# Interface edits to a minibinder against a MarR family regulator

The target, a MarR family transcriptional regulator from a Candidatus Aminicenantes bacterium, had the sequence: MNMESENTGSENLESEIFSCLRRTINAVEIYSSKLKDKTGLNASQLSCLLVLEKTGPLSLSKLSKHVYLSPSMITSIVDQLEKRDLVERTRKSADRRVILIELTEKGKEVAQTALPSFQEQLTNNLKHLKEEEKKTLFDNLNKLLSIIVSEVLIDSSLLGGENRLVEVESSVLKQEGDS

The starting binder, a 75-residue helical protein, had the sequence: MSEERREKLIEFFMELFEQGFNGDNETRRRAFKEFRRKVKENGFSPEDVVEVLRENPEGRLKFIFIFLRVVLSSQ

Structure prediction before any mutation:
Amino acid sequence: MNMESENTGSENLESEIFSCLRRTINAVEIYSSKLKDKTGLNASQLSCLLVLEKTGPLSLSKLSKHVYLSPSMITSIVDQLEKRDLVERTRKSADRRVILIELTEKGKEVAQTALPSFQEQLTNNLKHLKEEEKKTLFDNLNKLLSIIVSEVLIDSSLLGGENRLVEVESSVLKQEGDS
Amino acid sequence: MSEERREKLIEFFMELFEQGFNGDNETRRRAFKEFRRKVKENGFSPEDVVEVLRENPEGRLKFIFIFLRVVLSSQ
Repeated sequence: MNMESENTGSENLESEIFSCLRRTINAVEIYSSKLKDKTGLNASQLSCLLVLEKTGPLSLSKLSKHVYLSPSMITSIVDQLEKRDLVERTRKSADRRVILIELTEKGKEVAQTALPSFQEQLTNNLKHLKEEEKKTLFDNLNKLLSIIVSEVLIDSSLLGGENRLVEVESSVLKQEGDS
Repeated sequence: MSEERREKLIEFFMELFEQGFNGDNETRRRAFKEFRRKVKENGFSPEDVVEVLRENPEGRLKFIFIFLRVVLSSQ
């Protein structure tokens, strides 16, 4: 009984990269579910509180753009947060009748305590990396984002389209990189 | 890129995410195809798309999440 069998043919790094991304996304979903159970707030609601805590008061239109939620969805979420006394609508300083969404004191407390947070735990673990290692990770994640964008824009066969990234990638990326 | 063009691209992302979160994978594929059509018809480059996503962590996560749902669950 020897070595074996160390499984061979596992040179498919793209599959392993997607597996890592899937695990990361699953961890975020599990954490969001735990937060929902504890707070009654879903990820979109918490994201709105985080944005407002970082930026201060925003109009519905600006909040919608920061969290990438449609106007109807953001209105519903803000209604739900207002019912829970986590945000309020104000018009105090708006001559043009602009309604701003602002955290209440309770909303600020939730944002500051409920959101220590998968992101904060990850940040603490990342501090064990050297600065150069963190930069390499950041650069590689940005490369991955660019690859995903290219897959979407070339109507890739991964999305049921006619093109494959391998056949188009280098020419499309080089031509599109002329900025 | 101008602020007006950036806001237009953000609107295309919002449409993609609205369909992509609540739909099945066929709906997600159509949403990506529609997003691609709008991006190309309005002259946005892949670099424009990446630039907007890089500036917004929520958009990055949603874009990657919807993409991976299609790719990893295309059964």

The site had three main parts. Binder helix 1 lay against the target loop Y68–S70; helices 2 to 4 surrounded a largely hydrophobic target stretch from L145 to L159; and helix 4 also met the target helix spanning F18 to E29. All structures and binding effects reported here were computational predictions, not measurements.

## Round 1: R36->K/L72->F

R36->K/L72->F made predicted binding essentially no different, and the starting design remained the incumbent. In helix 2, lysine kept arginine's packing on target L153 but lost the salt bridge to target D155. In helix 4, F72 added target L21 to its contacts. These changes may have been minor or may have cancelled.

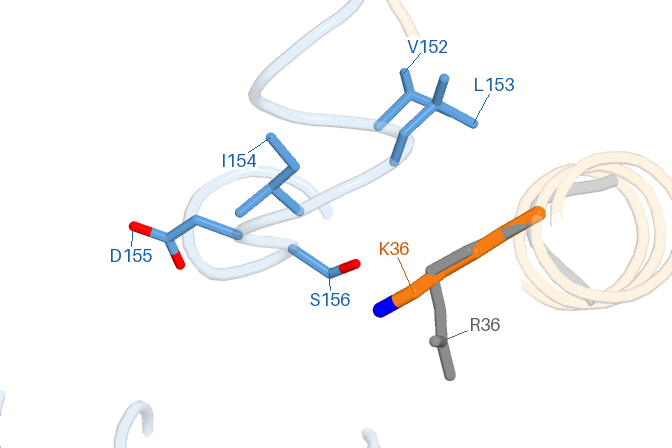
R36->K near target L153 and D155, with the old side chain gray, the new one orange and target residues blue. These views use one predicted model apiece and draw its polar contacts as dashes; the text follows the consensus of the predictions, so the two can differ.

## Round 2: R36->F/F63->T

Modelling R36->F/F63->T suggested much poorer binding, and no reliable pose emerged. F63, in helix 4, had covered target I148, V149 and V152, a patch that small, polar threonine probably could not fill. F36 also gave up the charge that had paired with target D155.

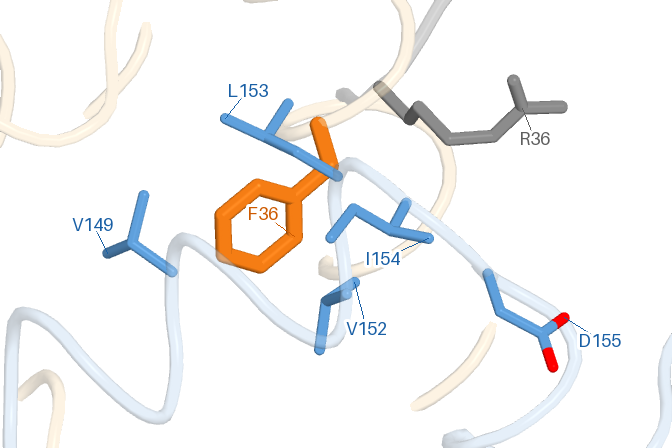
R36->F near target V152, L153 and D155.

## Round 3: F13->W/E58->S

In the model, F13->W/E58->S rendered the binder less sticky toward the target, and its placement became uncertain. Tryptophan may have crowded target Y68, against which F13 had packed, while serine may have been too short to reproduce E58's hydrogen bond to target S47.

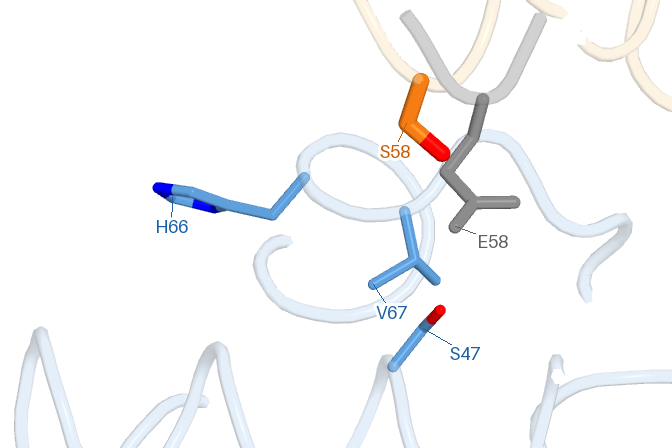
E58->S near target S47, H66 and V67.

## Round 4: I10->K/E18->D

The predicted effect of I10->K/E18->D was to improve binding, and this variant became the incumbent. Both edits lay in helix 1, where K10 packed on target Y68 as isoleucine had. D18 retained glutamate's hydrogen bond to target S70 and packing on M73, adding a bond to the S70 backbone. The shorter carboxylate plausibly fitted this loop better, although neither edit was tested alone.

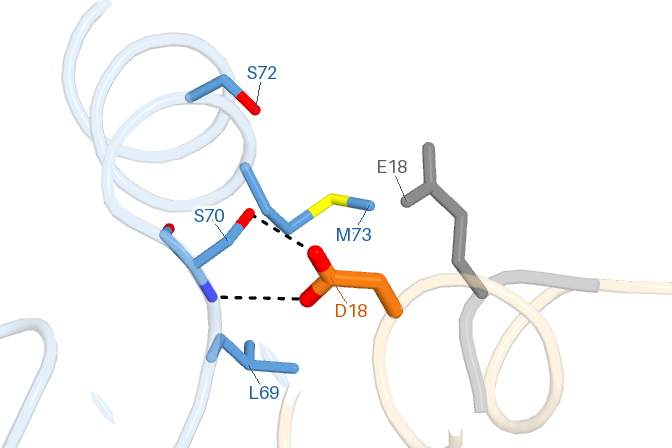
E18->D near target S70 and M73.

## Round 5: R29->Q/F67->I

The R29->Q/F67->I variant underperformed the incumbent in predicted binding. Q29, in helix 2, lost arginine's packing and backbone hydrogen bond at target L159. F67, in helix 4, had spanned target I148, E151, V152 and L159, whereas isoleucine reached only I148. Both replacements appeared too short for this surface.

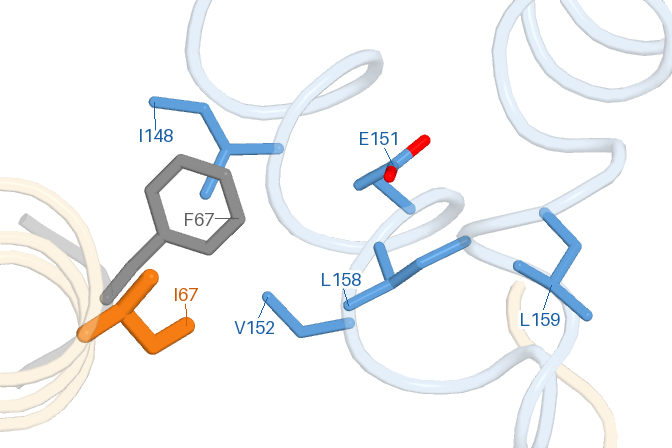
F67->I near target I148, E151, V152 and L159.

## Round 6: F21->I/R60->Q

The F21->I/R60->Q variant showed better predicted binding and replaced the incumbent. Position 21, in helix 1, only grazed target S44 with either side chain, and Q60, in helix 4, packed on target L145 as arginine had. Binder K62 gained contact with target L69, but the contacts offered little further explanation.

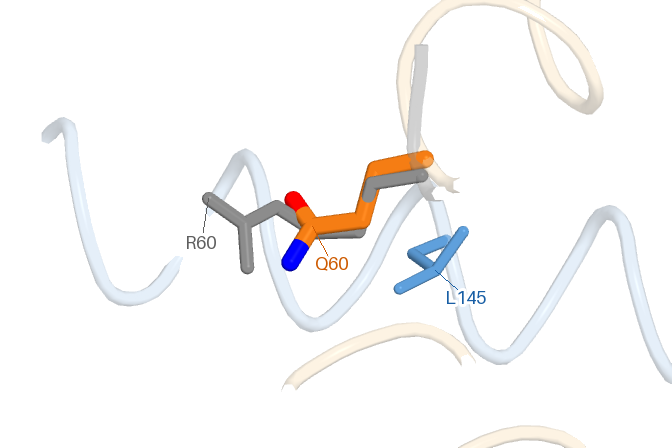
R60->Q near target L145.

## Round 7: M14->I/E58->Q

M14->I/E58->Q made computed binding weaker. Q58 formed a hydrogen bond to target S47, which E58 by then scarcely reached. In helix 1, however, I14 traded methionine's contact with target L69 for one with K65, and binder D18 lost target M73. A β-branched residue may have suited the loop less well than flexible methionine.

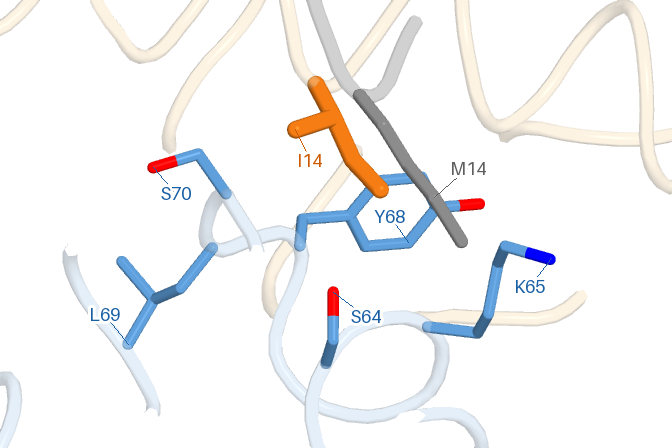
M14->I near target K65, Y68, L69 and S70.

## Round 8: G43->H/K62->M

Modelling G43->H/K62->M suggested poorer binding. K62, in helix 4, had donated a hydrogen bond to the backbone of target V67 and packed on L69; methionine, lacking the amine, merely brushed both. Loop position 43 had no stable target contact before or after.

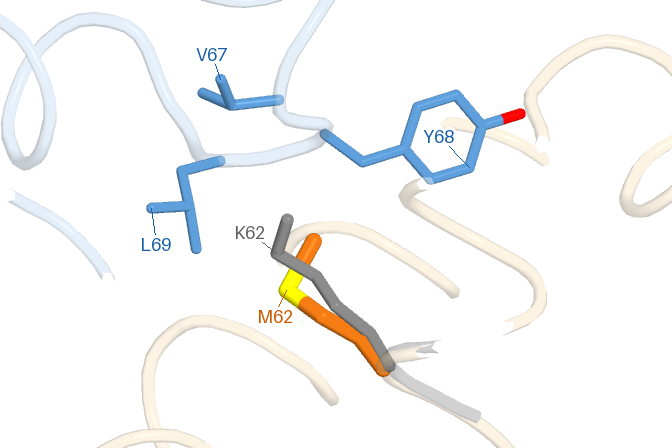
K62->M near target V67 and L69.

## Round 9: F17->K/V50->I

In the prediction, F17->K/V50->I rendered the binder far less sticky, even though K17, in helix 1, kept contact with target Y68 and added backbone hydrogen bonds to V67 and Y68. In helix 3, I50 retained valine's packing on target S146 and V149. The new bonds may not have repaid the loss of an aromatic ring and the cost of desolvating a charge.

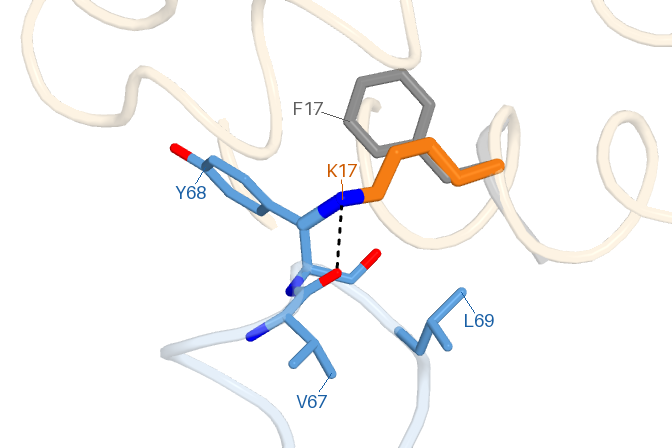
F17->K near target V67, Y68 and L69.

## Round 10: M14->H/R36->Y

The computed effect of M14->H/R36->Y was to reduce binding sharply, leaving no trustworthy arrangement of the two chains. Rigid rings replaced flexible side chains that had lain against target Y68–S70 and against L153 and D155, respectively. Either might have fitted poorly.

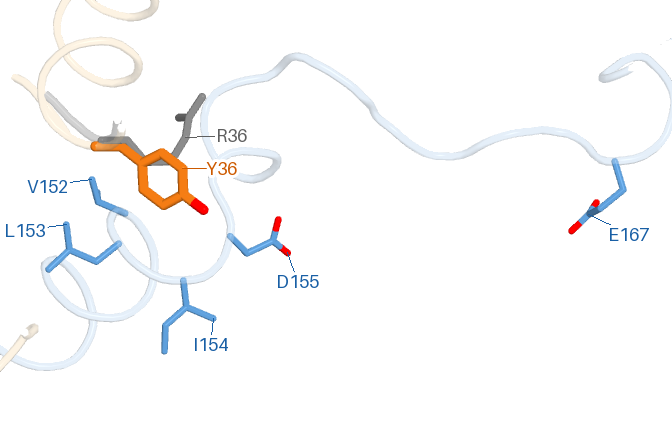
R36->Y near target L153 and D155.

## Round 11: D18->V/R54->T

The D18->V/R54->T variant fell far short of the incumbent in predicted binding and could not be placed with confidence. Valine had no side-chain group to maintain D18's hydrogen bonds to target S70, and threonine, in helix 3, probably lacked R54's reach to target N142.

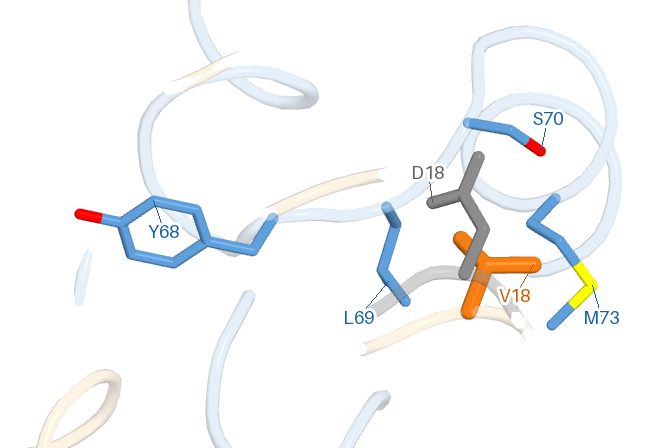
D18->V near target S70 and M73.

## Round 12: G43->V/L53->M

The G43->V/L53->M variant showed much poorer predicted binding, which the contacts did not explain. M53, in helix 3, packed on target L145 as leucine had, and position 43 remained uninvolved. Since both replacements of G43 accompanied losses, the binder's loop may have needed glycine's backbone freedom.

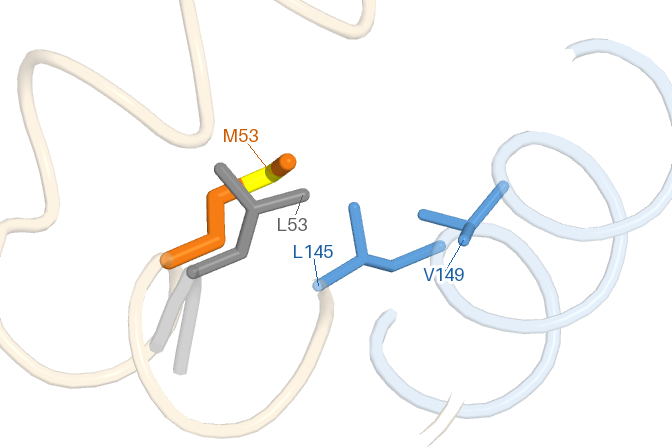
L53->M near target L145 and V149.

## Round 13: D18->Y/V70->F

D18->Y/V70->F made modelled binding much weaker. Y18 packed on target M73 and I77 but abandoned the hydrogen bonds to S70, again suggesting that this position favored a small acceptor. In helix 4, F70 touched target L159 as valine had, while binder F67 lost that contact, perhaps through crowding.

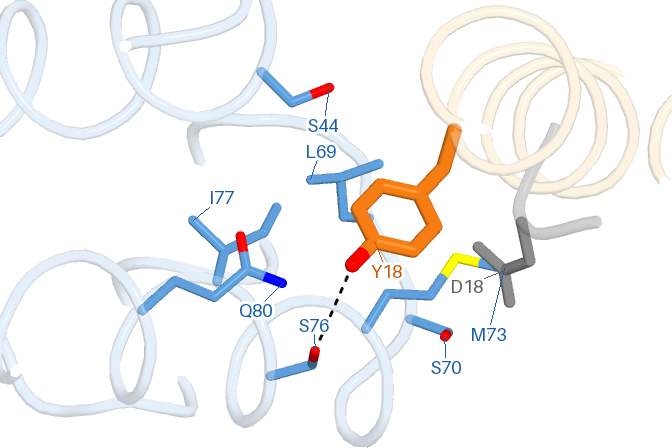
D18->Y near target S70, M73 and I77.

## Round 14: N22->D/I64->M

Modelling N22->D/I64->M suggested better binding, and the variant became the incumbent. Loop residue N22 had made no lasting contact, whereas aspartate packed on target N42 and hydrogen-bonded to S44 and the A43 backbone. These residues began a helix, where a carboxylate is often well accommodated. In helix 4, M64 extended isoleucine's packing on target L145 and I148 to L144, and binder R54 gained hydrogen bonds to target S146 and the N142 backbone. Either edit could have contributed.

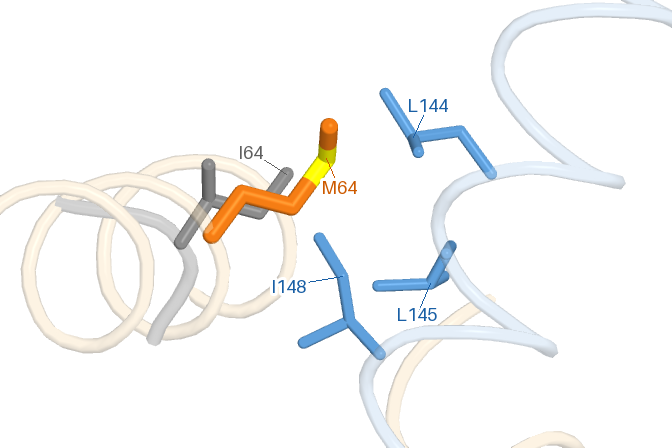
I64->M near target L144, L145 and I148.

## Round 15: E26->D/R36->M

In the model, E26->D/R36->M rendered the binder less sticky. Position 26, in helix 2, made no persistent target contact in either form. R36 by then packed only on target L153; methionine added V152, but binder F63 lost target I148 and V152. The new side chain may have disturbed a more valuable neighbor.

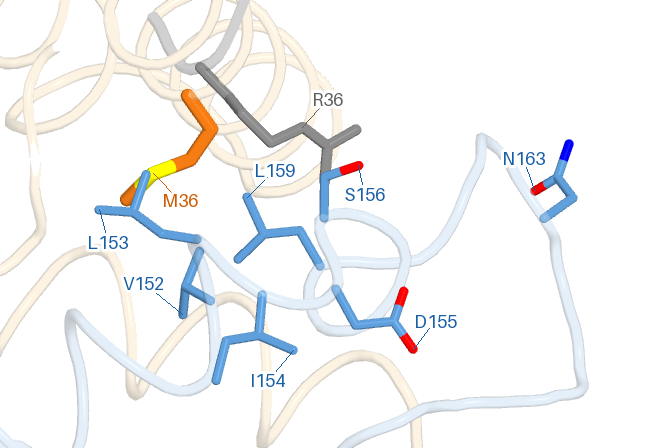
R36->M near target V152 and L153.

## Round 16: M14->I/N56->H

The expected effect of M14->I/N56->H was to reduce binding. This time I14 kept all of methionine's partners, target Y68–S70. Loop residue H56 retained asparagine's packing on target Y68 and added backbone hydrogen bonds to K65 and H66. Binder D22, however, lost target N42 and A43, so local gains may have been paid for elsewhere.

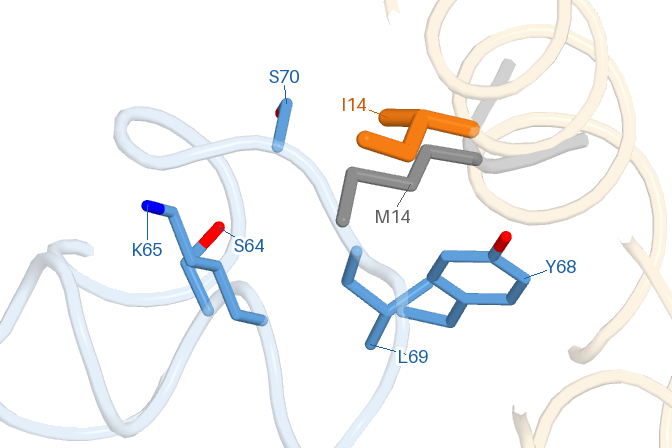
M14->I near target Y68, L69 and S70.

## Round 17: D22->G/R54->M

The D22->G/R54->M variant greatly underperformed the incumbent in predicted binding. Glycine lost every contact that D22 had made with target N42–S44. M54 still packed on target N142 but lost arginine's hydrogen bonds to its backbone and to S146. Removing both polar anchors probably accounted for the decline.

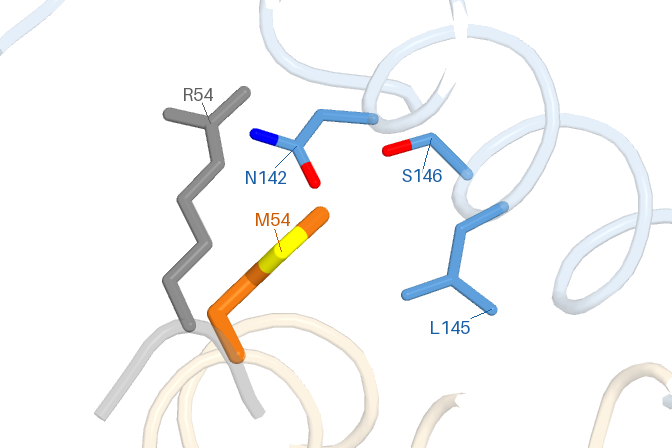
R54->M near target N142 and S146.

## Round 18: F17->M/V39->L

The F17->M/V39->L variant showed far poorer computed binding. M17 still met target Y68, and L39, in helix 2, still met target L153, but binder K10 lost Y68 and R54 lost its hydrogen bonds to the target. As with lysine earlier, contact alone may have been no substitute for an aromatic ring at position 17.

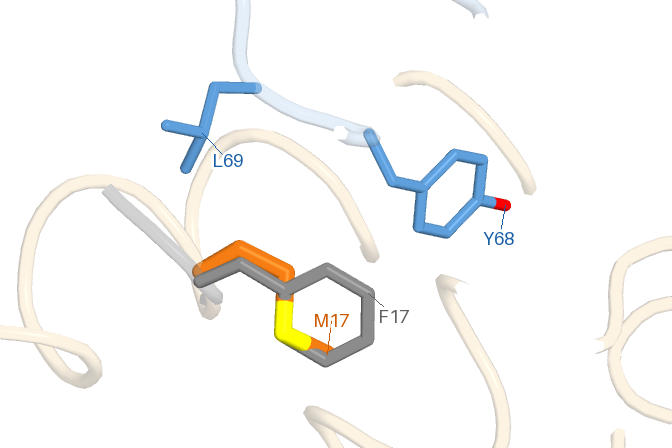
F17->M near target Y68 and L69.

## The final design and the preferences of the site

The best design came from round 14 and carried I10->K/E18->D/F21->I/N22->D/R60->Q/I64->M. It was predicted to bind far better than the starting design, through a confidently modelled interface.

Its sequence was: MSEERREKLKEFFMELFDQGIDGDNETRRRAFKEFRRKVKENGFSPEDVVEVLRENPEGQLKFMFIFLRVVLSSQ

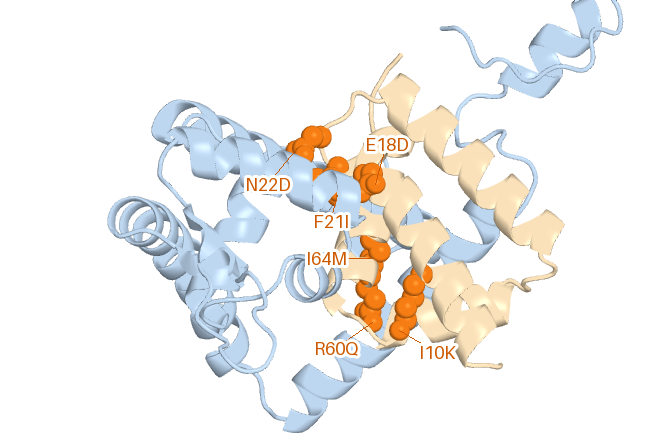
The final complex, with the target pale blue, the binder pale orange and side chains differing from the start shown as orange spheres.

Because edits came in pairs, preferences at single positions remained inferences. The predictions favored broad hydrophobic coverage of the target's L144–L159 stretch, by aromatic F63 and F67 and flexible M64 on the binder. At target Y68, they favored retaining binder F13, M14 and F17. Binder F65, L68 and L72 covered the target helix around L21 and I25, with R69 pairing with target E29.

Around this packing, the predictions favored short carboxylates at binder positions 18 and 22, facing target S70 and A43–S44. Long hydrogen-bond donors suited binder R29, R54 and K62, which reached the target backbone at L159, N142 and V67. Position 36 appeared to tolerate arginine or lysine.

The predictions disfavored replacing the interface phenylalanines, stripping the polar anchors, placing rings at binder position 36, and substituting M14, E58 or G43. Added contacts alone were a poor guide, since several variants gained hydrogen bonds yet were predicted to bind more weakly.